The target was a bacterial J domain-containing protein.

Target sequence: MEQHTFRARIEQIYRDLETYSYYGLLNLPAEASVDQIRQMFHRMALSMHPDRHTGQDEELRKMLYAIYKRISEGYRVLTDHNLRQEYHACLARGERRLIKKDRPRQKRAEDAIQSPQAKKFFNIGEDFERRGDLKNARINYKFALDLEDENKTLVVKLAEIDAKIADG

Starting minibinder sequence: SEEEERARRVRASAIDLALQFMLYFLFGLDDDEDEDELSPETKSRLFKAVMEFFKIVEENPEKSLEELQEIFRKMILKILQ

None of these binders was made or tested, so all structures and binding effects are computed predictions.

The p.Ser13Ala mutant was compared with the starting design, the first baseline, and its predicted binding was equivalent. Ser13, in the binder's first helix, had hydrogen bonded to the target's Asn136 through both side chain and backbone. Alanine kept only the backbone bond, which suggested that the hydroxyl added little. The baseline stayed as it was.

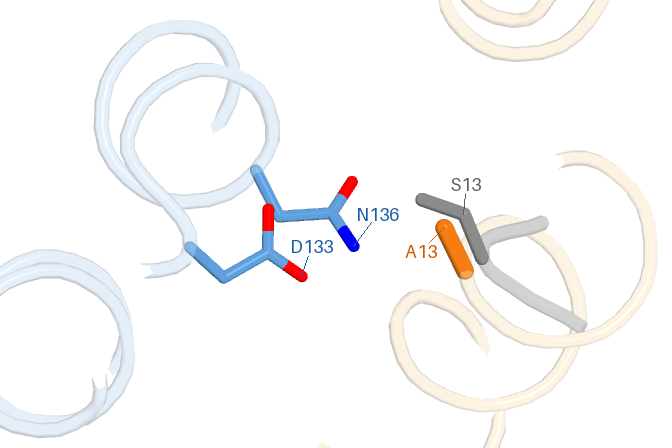
Close-up of p.Ser13Ala near the target's Asp133 and Asn136, with the old side chain in gray, the new one in orange and target residues in blue. In every panel, a dashed line is a polar contact in that particular model; some don't hold up in repeat predictions, and the text doesn't count them.

As far as predicted binding went, p.Glu37Asp was neutral. Neither glutamate nor the shorter aspartate made steady contact with the target from this binder loop. The mutation preserved the charge and had no direct interaction to disturb, and it was not adopted.

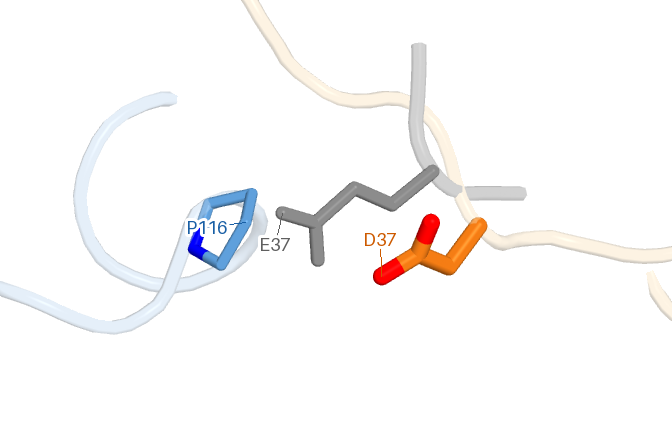
Close-up of p.Glu37Asp with the target's Pro116.

In the p.Tyr24Arg mutant, binding was predicted to be about as strong as in the baseline. Tyr24, in the first helix, had rested against the target's Asn123 and Ile124 and hydrogen bonded to its Asp127. Arginine kept the Ile124 contact and a backbone bond to the target's Lys120, and formed a salt bridge with Asp127. It also brought positive charge close to the target's Arg76, so gains and costs may have cancelled. Tyrosine was retained.

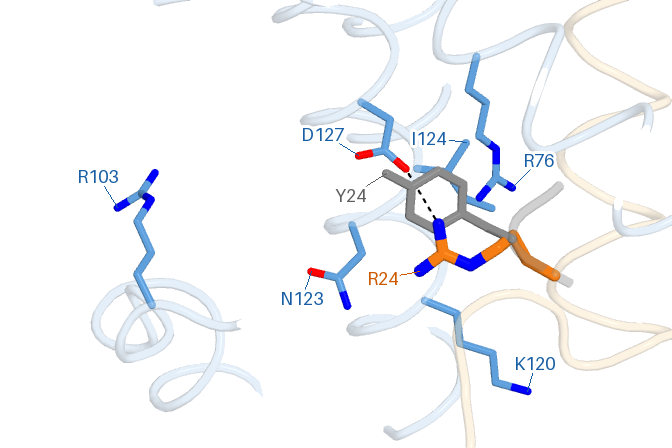
Close-up of p.Tyr24Arg among the target's Arg76, Lys120, Asn123, Ile124 and Asp127.

When p.Phe47Ile was introduced, modelled binding was essentially unchanged. In the binder's second helix, the phenylalanine had lain against the target's His49, whereas isoleucine touched the target's Asp51 instead. One contact apparently substituted for the other, and the baseline was kept.

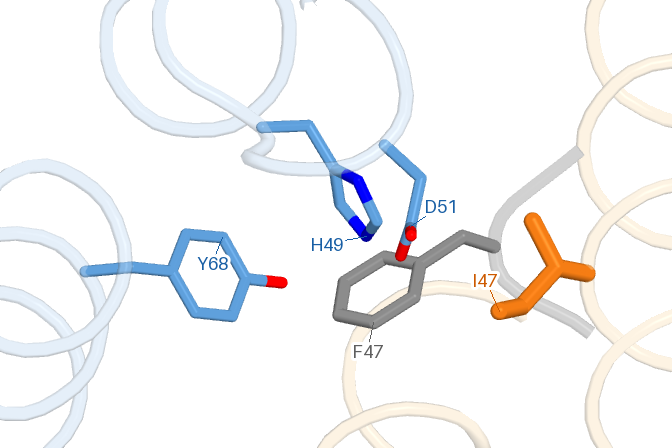
Close-up of p.Phe47Ile with the target's His49, Asp51 and Tyr68.

The p.Leu17Glu mutant was set against the baseline, and its predicted binding was better. Leu17, in the first helix, had leaned on the target's Asn136 and Ile139. Glutamate gave up those contacts and hydrogen bonded to the target's Asn140. A carboxylate is a good acceptor for an asparagine amide, so it probably suited this partly polar surface better than leucine. Farther away, the binder's Phe27 and Phe47 both reached the target's Met48, which may also have helped. This mutant became the baseline.

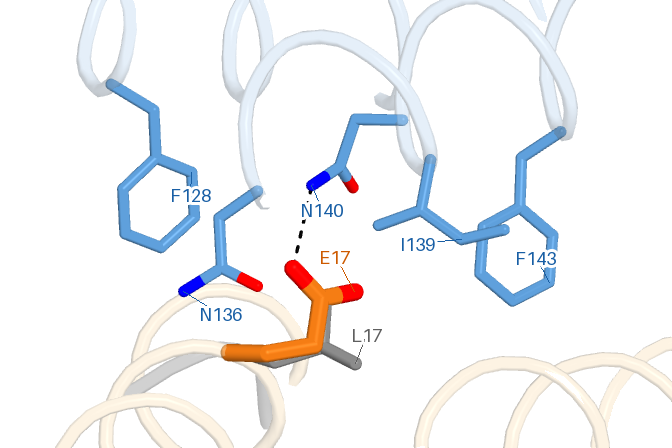
Close-up of p.Leu17Glu with the target's Asn136, Ile139, Asn140 and Phe143.

For binding to the target, p.Glu33Asp was predicted to be detrimental. In the new baseline, the binder's loop residue Glu33 had touched the target's Lys120, but aspartate found no lasting partner. The charge was the same, so the shorter reach was a plausible cause. The binder's Met22 and Leu23 also lost contact with the target's Ala45 and Tyr75, respectively. The mutation was discarded.

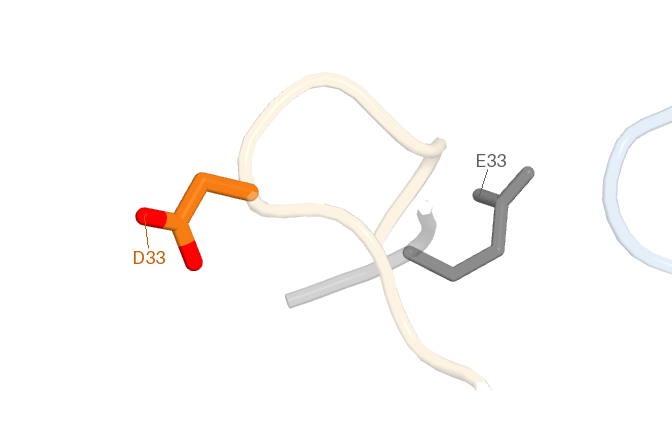
Close-up of p.Glu33Asp, with the old binder laid onto the new pose and no target residue near enough to be drawn.

In the p.Lys43Phe mutant, predicted binding was far weaker than in the baseline. Lys43, in the second helix, had only grazed the target's Pro50 and Tyr65, and phenylalanine made no steady contact. These local changes did not explain so large a loss. The binder's Ser13 came away from the target's Asn136, and its Ile15 from the target's His42, hinting at a shift in how the first helix sat. Lysine stayed.

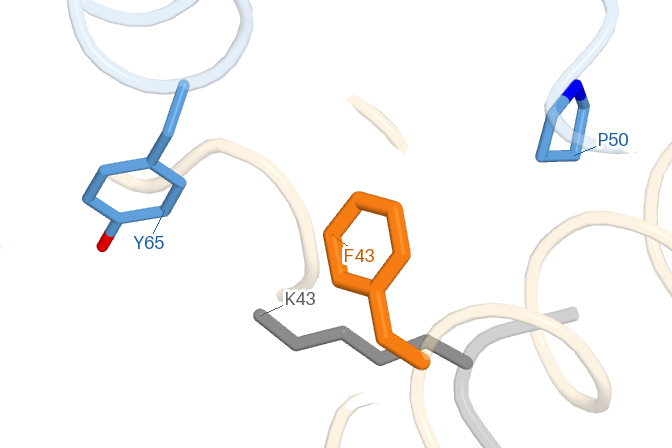
Close-up of p.Lys43Phe with the target's Pro50 and Tyr65.

When p.Tyr24Phe was introduced, predicted binding was weakened. In this baseline, the binder's Tyr24 hydrogen bonded to the target's Arg76 as well as Asp127. Phenylalanine, which lacks the hydroxyl, lost these bonds and the contact with the target's Asn123, though it still met Ile124. Arginine had engaged Asp127 and been tolerated on the earlier baseline, so the position seemed to need a polar tip more than a ring. The mutation was dropped.

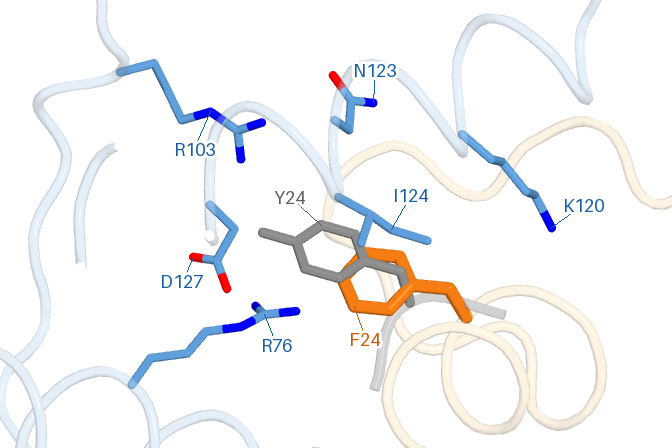
Close-up of p.Tyr24Phe among the target's Arg76, Lys120, Asn123, Ile124 and Asp127.

The p.Phe25Leu mutant was assessed next, and its modelled binding was far worse than the baseline's. Phe25, in the first helix, had nestled among the target's Gln117, Lys120, Phe121 and Ile124. Leucine reached only Lys120 and Phe121. Although still hydrophobic, it probably could not fill a site that suited a broad aromatic ring. Phenylalanine was kept.

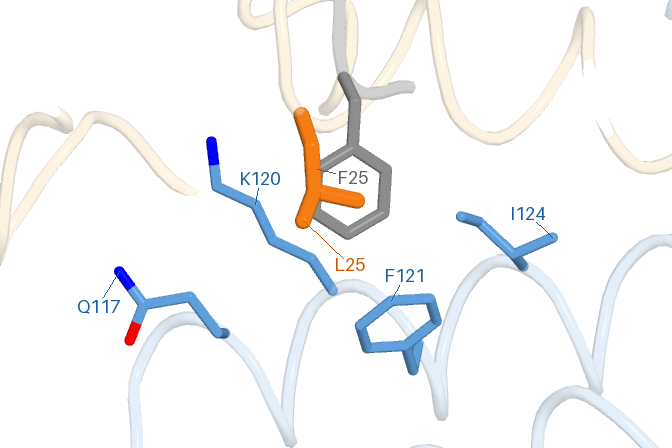
Close-up of p.Phe25Leu with the target's Gln117, Lys120, Phe121 and Ile124.

In terms of predicted binding, p.Phe47Leu was harmful. The binder's Phe47 now spanned the target's Met48, His49 and Pro50, of which leucine retained only Pro50. Isoleucine had been neutral here, but on a baseline where the ring touched His49 alone. The ring may have become more valuable once it covered more of this loop, although the different shapes of leucine and isoleucine could also have mattered. The baseline stood.

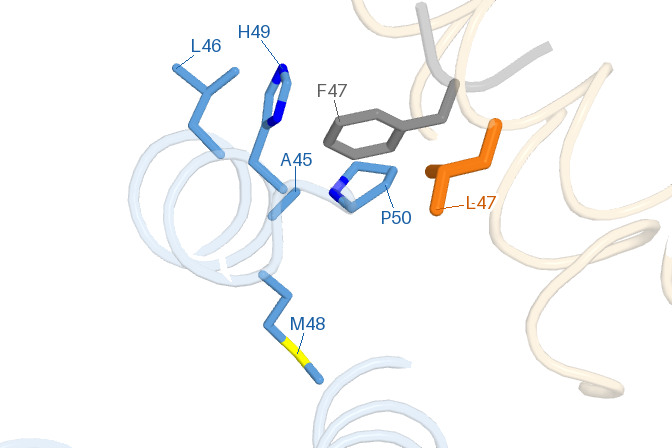
Close-up of p.Phe47Leu beside the target's Met48, His49 and Pro50.

In the p.Met51Trp mutant, the computed association with the target was weaker than in the baseline. Met51, in the second helix, had touched the target's Leu46, and tryptophan touched both Leu46 and His49. However, the binder's Asp16 lost its salt bridge to the target's Arg131, and its Leu19 left the target's Tyr75. The bulky indole may have gained local contact by displacing the first helix. It was not carried forward.

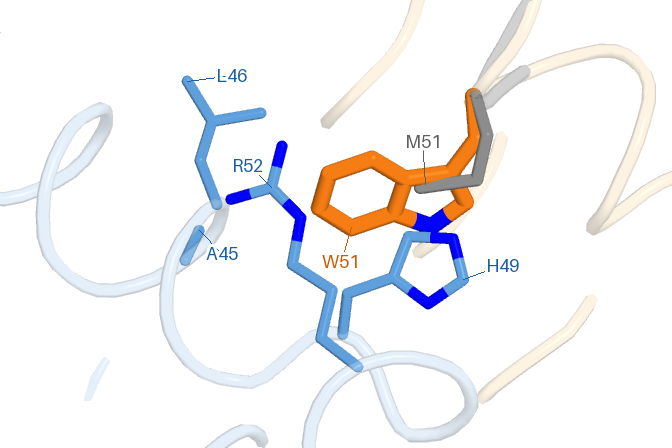
Close-up of p.Met51Trp with the target's Ala45, Leu46, His49 and Arg52, the old binder laid onto the new pose.

Introducing p.Ile15His reduced predicted binding. Both side chains lay against the target's His42 from the first helix, so the direct contact gave no clear explanation. Further along that helix, Met22 lost the target's Ala45, and Leu23 lost the target's Phe41 and Tyr75. The more polar imidazole may have seated this hydrophobic face less well, and isoleucine was retained.

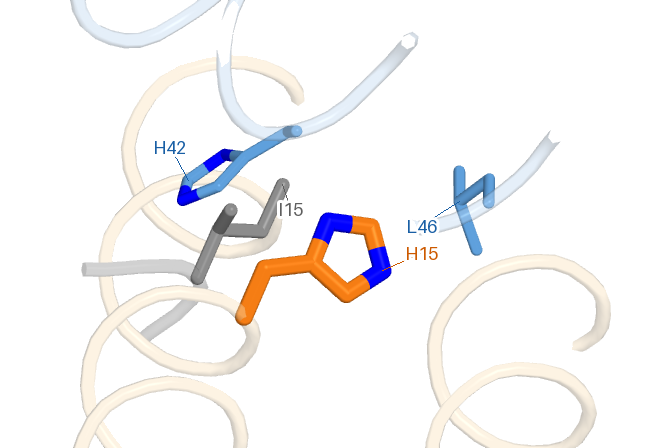
Close-up of p.Ile15His with the target's His42 and Leu46.

The p.Gln20His mutant was weighed against the baseline, and its binding was predicted to be better. Gln20, in the first helix, had rested on the target's Phe128. Histidine preserved that contact and added a hydrogen bond to the target's Arg131, with no changes elsewhere. An imidazole can lie against an aromatic ring and, when uncharged, accept a hydrogen bond, which probably explained the gain. This mutant, still carrying p.Leu17Glu, became the baseline.

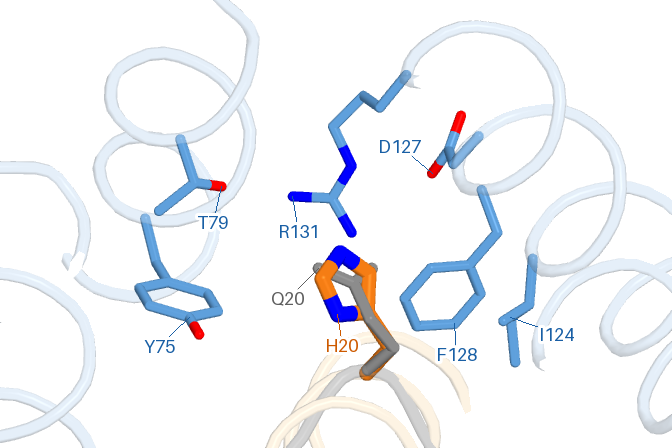
Close-up of p.Gln20His with the target's Tyr75, Asp127, Phe128 and Arg131.

As for predicted binding, p.Leu29Glu was strongly detrimental. Leu29, in the loop after the first helix, had lain against the target's Glu73 and Arg76, whereas glutamate made no stable contact. Charged residues have hydrocarbon stems that leucine can cover, and a carboxylate may instead have been repelled by Glu73. The binder's Tyr24 also lost its hydrogen bond to Arg76. The mutation was rejected.

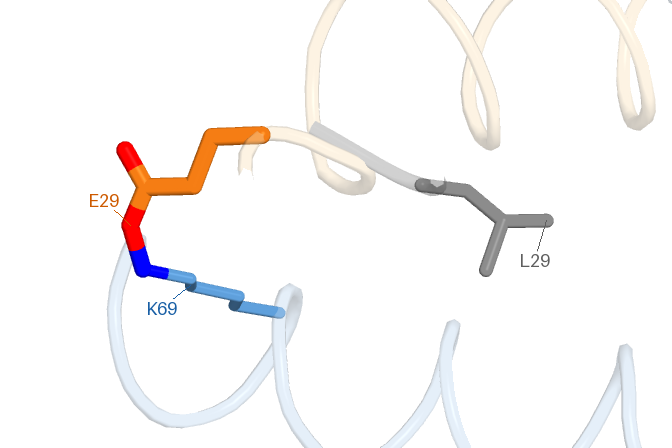
Close-up of p.Leu29Glu with the target's Lys69, the old binder laid onto the new pose.

In the p.Glu37Pro mutant, modelled binding was about as strong as in the baseline. The binder's Glu37 had by now come to touch the target's Pro116, and proline gave up that contact at no evident cost. Together with the earlier aspartate result, this suggested that the loop position contributed little. The baseline was unchanged.

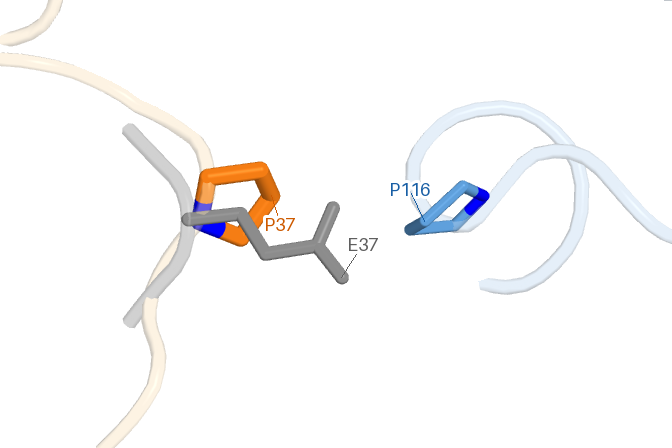
Close-up of p.Glu37Pro with the target's Pro116.

When p.Phe47Leu was introduced again, now alongside His20, predicted binding was weakened. The binder's Phe47 had covered the target's Met48 and His49, while leucine touched only Pro50. The hydrogen bond from the binder's His20 to the target's Arg131 also disappeared. The repeated outcome supported the inference that leucine fitted this target loop less well, and phenylalanine stayed.

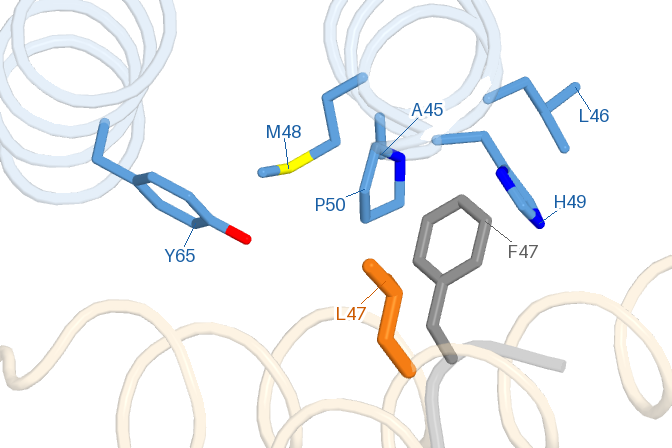
Close-up of p.Phe47Leu with the target's Met48, His49, Pro50 and Tyr65.

The best design overall was p.Leu17Glu + p.Gln20His. Its interface was modelled with confidence, and it was predicted to bind far better than the starting design.

Final sequence: SEEEERARRVRASAIDEALHFMLYFLFGLDDDEDEDELSPETKSRLFKAVMEFFKIVEENPEKSLEELQEIFRKMILKILQ

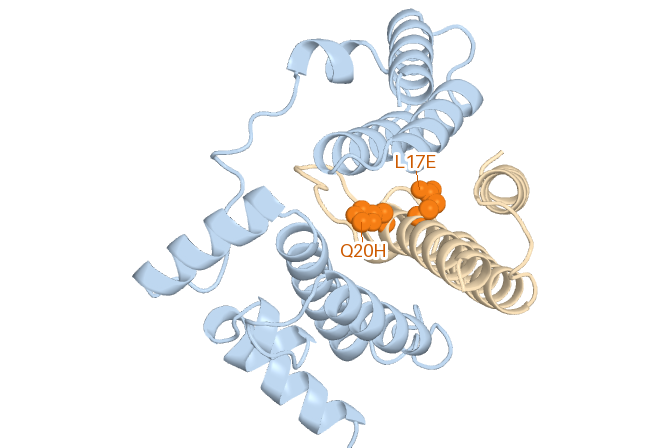
The whole final complex, with the target in pale blue, the binder in pale orange and the side chains that differ from the start as orange spheres.

The predictions favored a binder whose first helix combined hydrophobic packing with well-placed polar groups. Binder position 25 preferred phenylalanine against the target's Phe121 and Ile124, and position 15 preferred isoleucine beside its His42. The preferred polar pairings were the binder's Glu17 with the target's Asn140, His20 with Phe128 and Arg131, and a tyrosine or arginine at position 24 with Asp127.

Beyond that helix, the models favored the binder's Leu29 against the target's Glu73 and Arg76, Phe47 against Met48 and His49, and Met51 against Leu46. The third helix laid Phe72, Ile76 and Leu77 on the target's Phe143, although no mutation probed it. Binder positions 13 and 37 tolerated the substitutions tried.

The predictions argued most strongly against leucine in place of the binder's Phe25, glutamate at 29 and phenylalanine in place of Lys43. They also disfavored removing the Tyr24 hydroxyl, shortening Glu33, and placing histidine at 15, leucine at 47 or tryptophan at 51.